Researcher: The target is a Band 7 domain-containing protein from Alphaproteobacteria.

Target sequence: MERAFGWIGEIFQTLMKLFPWLVIVPATHEGVAFVWGRHIRRWKPGLHWYWPVATQYKTIAVVRQTQLIQSKVVMTKDMQTVIAGALVTYYIDDVIAALAQIADLASDVMERSQGAIYEVISKHTLEEIQADRQAFKDKLTERCCEALDGYGVKIIQVQLTEFAPARALAINTRGAIGQYAMWTGF

Starting minibinder: SEELRRRRVEKIKAIMQELIEKLQKLYEAQGYSPEAKKALQDAQAAYQRFVETDSIKQAIKDMLALVMKFDDPAISKHLINAFMALLNVLDQ

A model of the two together, with the target as the first chain:
Amino acid sequence: MERAFGWIGEIFQTLMKLFPWLVIVPATHEGVAFVWGRHIRRWKPGLHWYWPVATQYKTIAVVRQTQLIQSKVVMTKDMQTVIAGALVTYYIDDVIAALAQIADLASDVMERSQGAIYEVISKHTLEEIQADRQAFKDKLTERCCEALDGYGVKIIQVQLTEFAPARALAINTRGAIGQYAMWTGF
Amino acid sequence: SEELRRRRVEKIKAIMQELIEKLQKLYEAQGYSPEAKKALQDAQAAYQRFVETDSIKQAIKDMLALVMKFDDPAISKHLINAFMALLNVLDQ
């Protein structure tokens, strides 16, 4: 008796796969559908019909996300040492491209944005950066977009969480003057 | 964690080995078709690369490329099933 009821459930589940099914993709997500013998299809938010026998799908959250870029010491064009940290805000605009990177997308965003931020800082003098902070932020955002081209993400903005002059501590063990100058220097 | 990564690697190896077995059976059932042979060879190459590198990122890229490359519904079925199983390992 128990085995008879078990196989009835299995047959019913198989038969239900022969009918088309409806799925709703939430507004915060997009879907990627895999159909036997067909290309991969992108599902925008909304209602989609599919045949469960031959179709499998995955939904991916595409909403805004933030990635912290750890503060590090970097050098400007005019050889000034600065501490720079940032927060990168992005969202996924191409789920198929993002799917190829799914295993480590967040770390890829972090590493490539970090490199782009350092590149932009190295091409500007400290005076240029301070003269127009908004133009500099726009340049950071643009370069991060370029660095992540093909990853399926869109960079909304790059916010500097830390940006300040830094100097290497040069300790002259023979005199306090050198130590004092470094502490008060900037 | 390193333990989580190790479990994922073992699961991915099992998934790829099962795919290779299924593609081998399909190749024989189709009368040694050239397309099934190519799919089997490509799956074996992807598995070998994964064993050599332990790169989960590369395994996902290789398997997605296989899903996109083959149009035969019988081959596509096995490739899609394997790829979806791969993605499910990452959700754990």

All structures and binding effects here are computed predictions and may be mistaken.

What happens with V to I at binder position 67, in helix 3, plus M to D at position 84, in helix 4?

Modeller: Predicted binding is much weaker, so the starting design remains the current lead. V67 and M84 both rest against target F34, and M84 also meets target Q56. The mutant has no reliable placement on the target. A charge beside that aromatic ring is plausibly costly, but the two effects can't be separated.

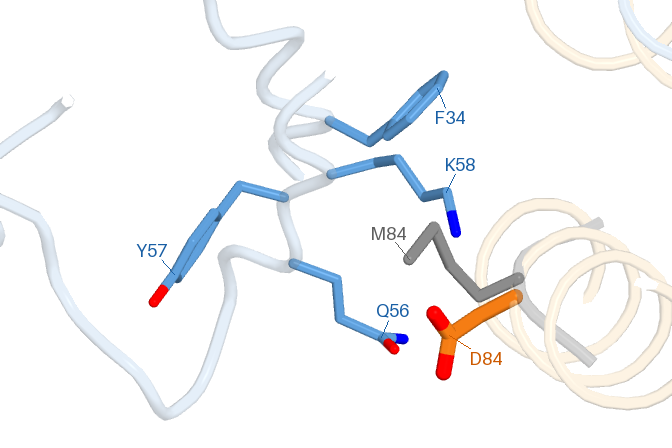
M to D at position 84, overlaid on the earlier pose, with the old side chain gray, the new one orange and target F34, Q56, Y57 and K58 blue. Throughout, dashed lines are the polar contacts of just the one model drawn; only those that persist from model to model count as bonds in the text.

Researcher: And M to K at position 84 alone?

Modeller: That makes predicted binding much weaker, and no convincing complex forms. Lysine is long and flexible like methionine, so I infer that its charge suits the surface at target F34 and Q56 poorly.

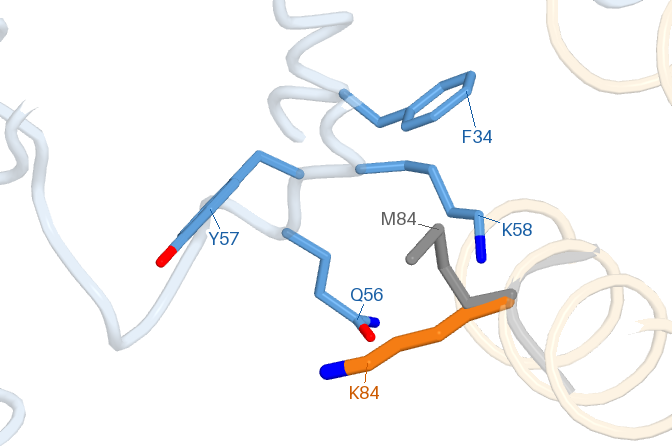
M to K at position 84, overlaid on the earlier pose beside target F34 and Q56.

Researcher: What about K to N at position 57 with K to L at position 61, both in helix 3?

Modeller: Predicted binding is far weaker, with the binder's placement uncertain. K57 forms salt bridges with target D104 and D108 and a hydrogen bond to target Q101, whereas K61 only grazes target A100 and Q101. Short, neutral asparagine can't form salt bridges, which makes it the likelier cause.

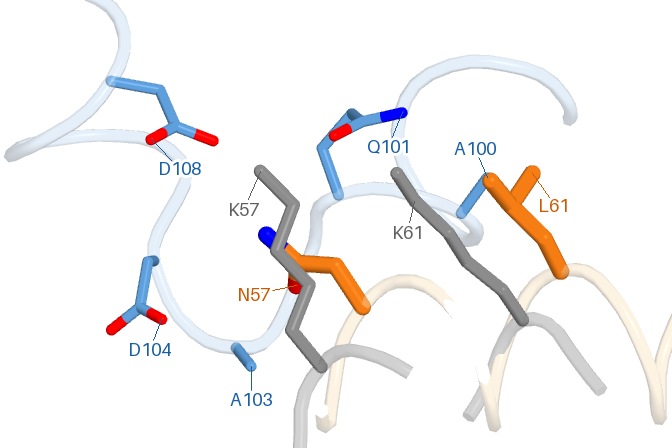
K to N at position 57 and K to L at position 61, near target A100, Q101, D104 and D108.

Researcher: How does helix 4 take K to I at position 77 and M to W at position 84?

Modeller: The pair gives much weaker predicted binding. In the current lead, K77 lies against target W36 and M84 against target F34 and Q56, but the mutant's contacts can't be trusted. Tryptophan may be too bulky, or the lost lysine may matter.

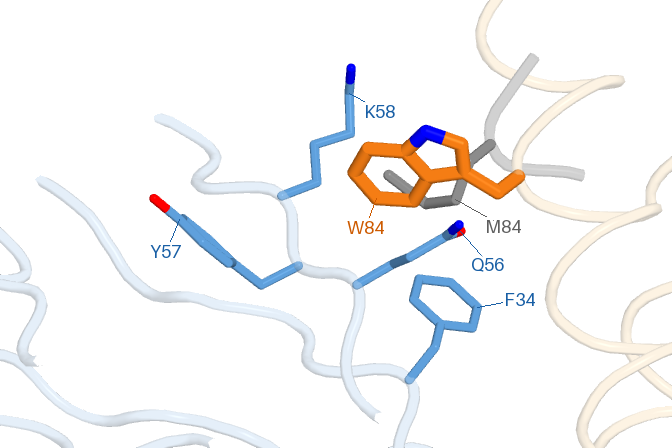
M to W at position 84, with target F34 and Q56.

Researcher: Suppose we take K to G at position 61 and D to L at position 91, near the end of helix 4.

Modeller: Predicted binding becomes much weaker, without a dependable bound structure. Leucine can't keep D91's salt bridge to target K58, and glycine tends to destabilize helices. Either could contribute.

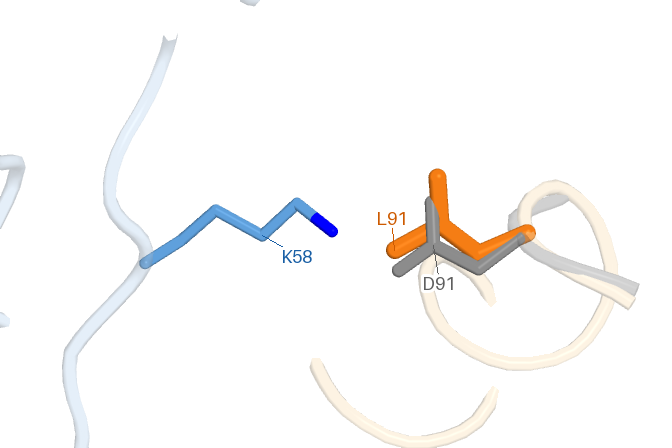
D to L at position 91, overlaid on the earlier pose beside target K58.

Researcher: What comes of K to E at position 77 with M to L at position 84?

Modeller: Much weaker predicted binding, and no clear docking arrangement. Leucine is hydrophobic but branched, so it may fit target F34 and Q56 less well than methionine. Glutamate also reverses the charge beside target W36, whose ring face would generally prefer a cation.

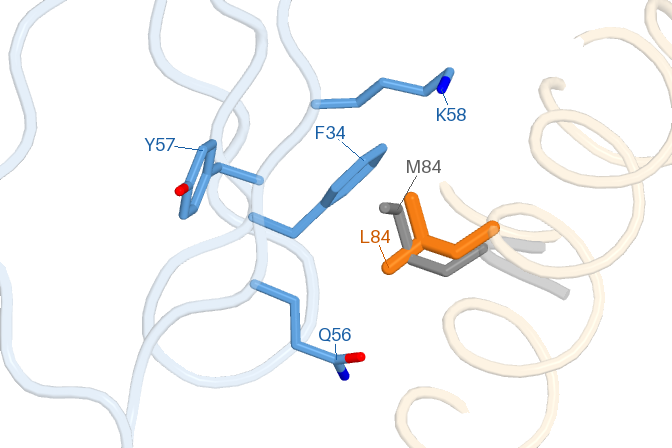
M to L at position 84, near target F34 and Q56.

Researcher: What does M to E at position 68, in helix 3, do?

Modeller: Predicted binding is stronger, and this design becomes the current lead. Both side chains lie against target I40, so the contacts don't explain the gain. Glutamate might suit a partly exposed spot near target H39.

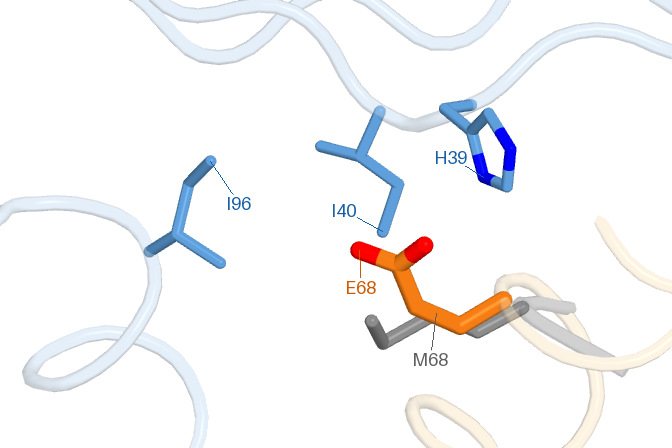
M to E at position 68, with target H39, I40 and I96.

Researcher: Keeping E68, what about F to Y at both position 70, in a loop, and position 83, in helix 4?

Modeller: Predicted binding is much weaker. Neither residue at 70 holds a lasting contact with the target. F83 touches target F34 and L99, while Y83 keeps only F34. That suggests the added hydroxyl is unwelcome in this hydrophobic patch, though an effect on the binder's loop remains possible.

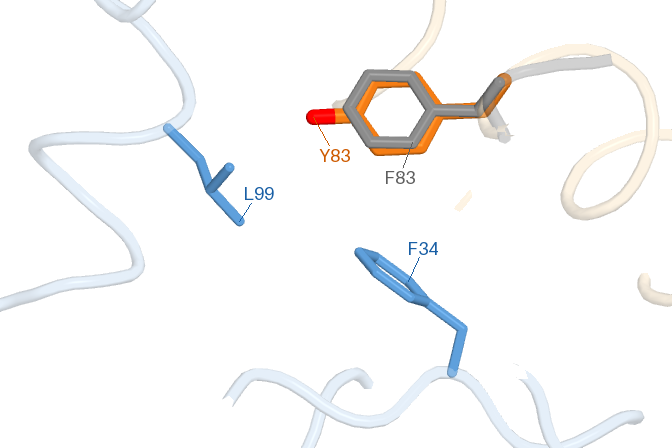
F to Y at position 83, beside target F34 and L99.

Researcher: And E to H at position 68 together with K to V at position 77?

Modeller: This design's predicted binding is far weaker. H68 still meets target I40, V77 still meets target W36, and hydrogen bonds to target H39 appear from binder H68 and D71. However, binder S76 and I80 lose target W36, and I80 also loses target V35. The lost packing seems to outweigh the new bonds.

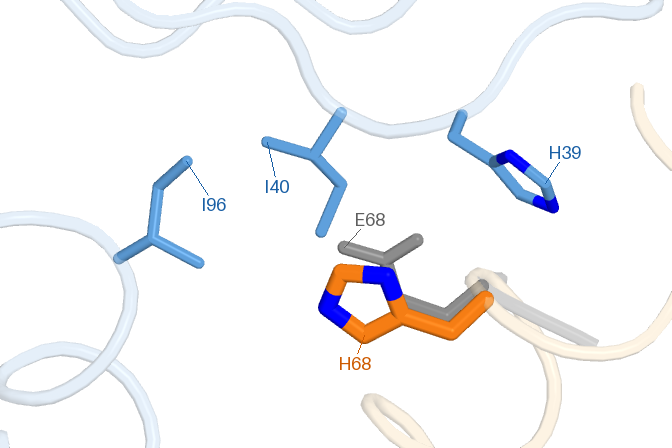
E to H at position 68, with target H39, I40 and I96.

Researcher: Further along helix 4, how about L to D at position 87 and L to M at position 90?

Modeller: Predicted binding comes out weaker. L87 only brushes target K58, L99 and I102, whereas D87 forms a salt bridge with K58 and rests on I102. Position 90 stays marginal, shifting from target I102 to A103. Meanwhile binder D91 loses its bridge to target K58, and binder I80 loses target Q56. The new aspartate may simply take over an existing partner.

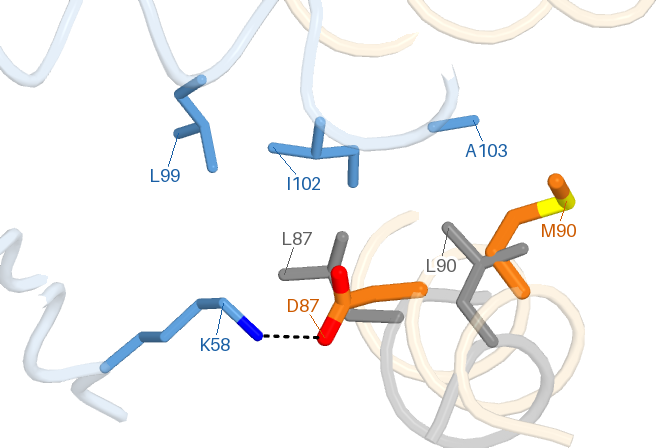
L to D at position 87 and L to M at position 90, near target K58, L99, I102 and A103.

Researcher: What happens with D to L at position 71, in the loop before helix 4?

Modeller: Predicted binding is much weaker, and the binder can't be placed reliably. D71 makes only glancing contact with target G37, too little to explain this. Aspartate often stabilizes turns and helix starts, so its role may be structural.

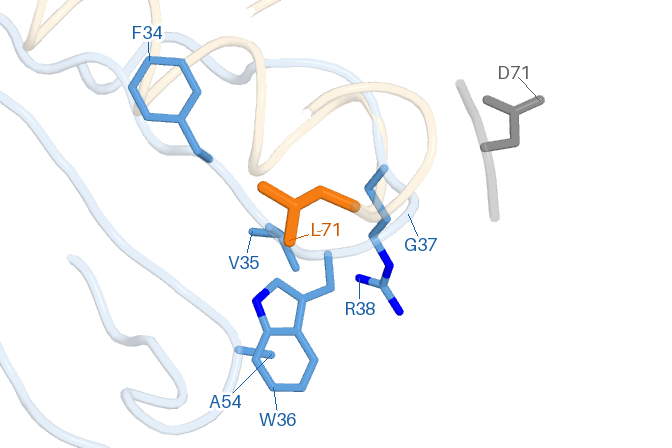
D to L at position 71, overlaid on the earlier pose near target W36, G37 and R38.

Researcher: And S to K at position 33, in another binder loop?

Modeller: Predicted binding is essentially unchanged. Neither side chain engages the target consistently, and the current lead keeps its serine.

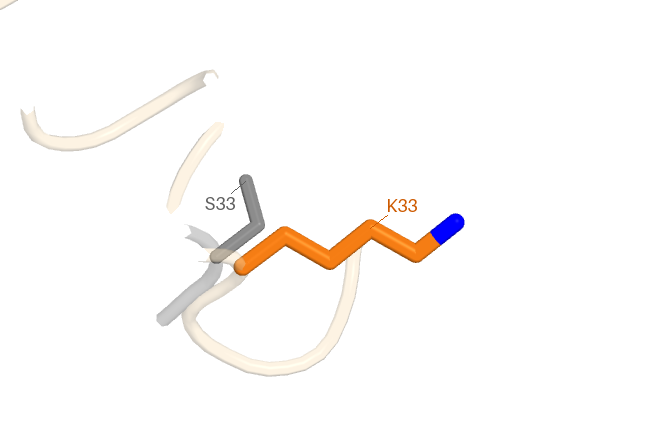
S to K at position 33, with no target residue near enough to draw.

Researcher: What about K to F at position 57 with I to W at position 80, in helix 4?

Modeller: Together they leave predicted binding far weaker, with no credible complex. Phenylalanine can't replace K57's salt bridges to target D104 and D108. I80 nestles among target F34, V35, W36 and Q56, where tryptophan may not fit. Either mutation could be responsible.

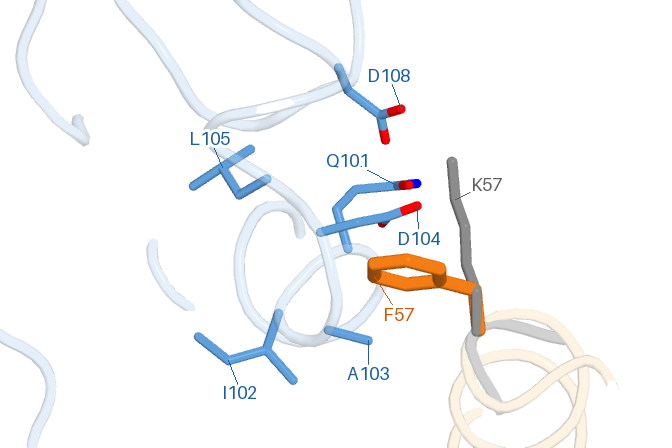
K to F at position 57, overlaid on the earlier pose near target Q101, D104 and D108.

Researcher: How do P to I at position 73, early in helix 4, and M to F at position 84 fare?

Modeller: Predicted binding is stronger, and both join E68 in the current lead. P73 touches target W36 and G37, while I73 keeps only W36. F84 retains methionine's contacts with target F34 and Q56 and adds target Y57. Binder L64 also gains target F34, although binder D91 loses its salt bridge to target K58. A flat phenyl ring may fill this site better than leucine or the larger tryptophan, but each of the three comes with a second mutation, so the credit is uncertain.

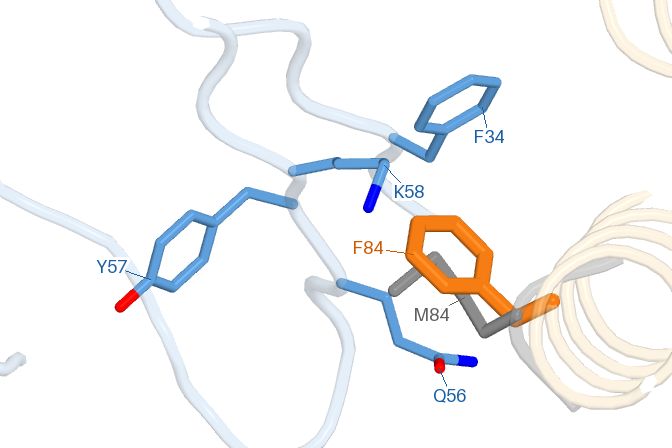
M to F at position 84, with target F34, Q56 and Y57.

Researcher: From there, what does S to R at position 76, in helix 4, do?

Modeller: It gives weaker predicted binding. S76 sits against target W36 and hydrogen bonds to the backbone of target G37. Arginine keeps the W36 contact and bonds instead to the target backbone at V35, W36 and R38. Binder K61 gains target A100, but binder I80 loses target V35. The larger side chain may disturb nearby packing.

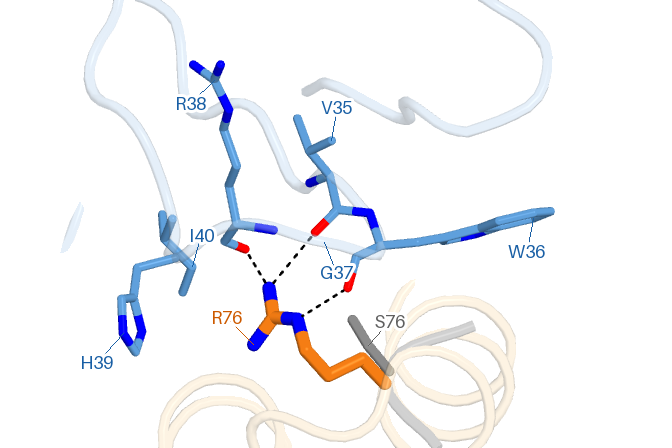
S to R at position 76, beside target V35, W36, G37 and R38.

Researcher: And K to V at position 77 by itself?

Modeller: Predicted binding is weaker. Valine still touches target W36, and binder E68 gains a backbone hydrogen bond with target H39, but binder I80 again loses target V35. Lysine's long, charged side chain probably suits the tryptophan better, and valine is also less favorable in a helix.

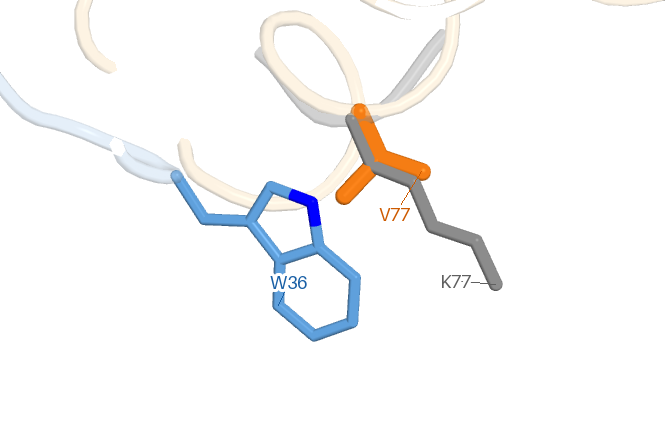
K to V at position 77, next to target W36.

Researcher: What about E to A at position 21, in helix 1, with L to M at position 64, in helix 3?

Modeller: The result is stronger predicted binding, so both are kept. Position 21 has no persistent target contact either way. L64 touches target F34, I40 and A100, and M64 trades F34 for target L99. Flexible methionine may settle better into this hydrophobic patch, though alanine could also help by stabilizing helix 1.

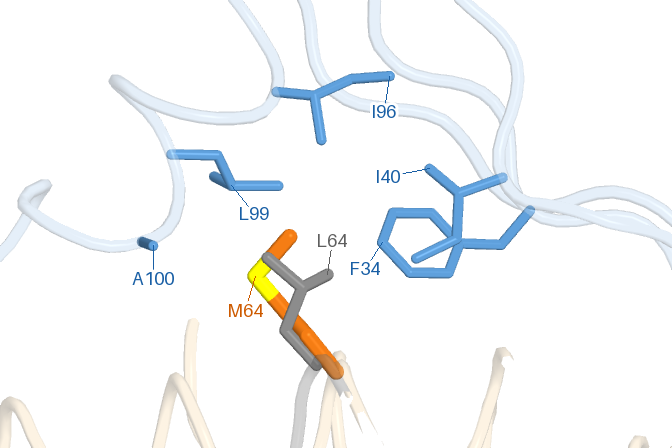
L to M at position 64, among target F34, I40, L99 and A100.

Researcher: Which design is best overall?

Modeller: That one, with much stronger predicted binding than the start and a confidently modelled interface. It carries E to A at position 21, L to M at 64, M to E at 68, P to I at 73 and M to F at 84.

Its sequence is: SEELRRRRVEKIKAIMQELIAKLQKLYEAQGYSPEAKKALQDAQAAYQRFVETDSIKQAIKDMMALVEKFDDIAISKHLINAFFALLNVLDQ

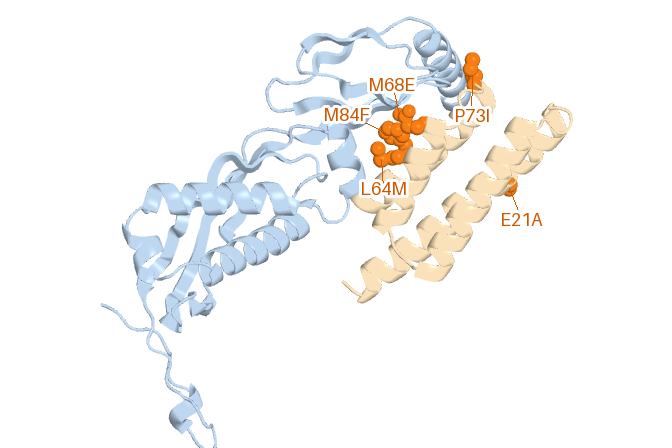
The final complex, with the target pale blue, the binder pale orange and side chains that differ from the start as orange spheres.

Researcher: So what does this target want from a binder?

Modeller: The predictions favor a hydrophobic face on helices 3 and 4. Binder V67, I80, F83 and F84 surround target F34, with F84 also reaching target Y57. Binder M64 covers target I40, L99 and A100, supported by binder I60 and L87. Around target W36, the favored binder has isoleucine at 73, a small serine at 76 and lysine at 77.

Polar contacts complete the modelled interface. Binder K57 pairs with target D104 and D108, and binder D91 pairs with target K58, a bridge present again in the final complex. Binder E68 hydrogen bonds to target H39 and the backbone of target I40, and binder N81 to target Q56.

The predictions argue against a charge at binder position 84, leucine at 71, arginine at 76 and valine at 77. Less certainly, because the mutations come in pairs, they disfavor losing the positive charge at 57, tryptophan at 80 or 84, tyrosine at 83 and a competing acid at 87. They favor preserving the packing along target F34, V35 and W36 over adding hydrogen bonds at its expense.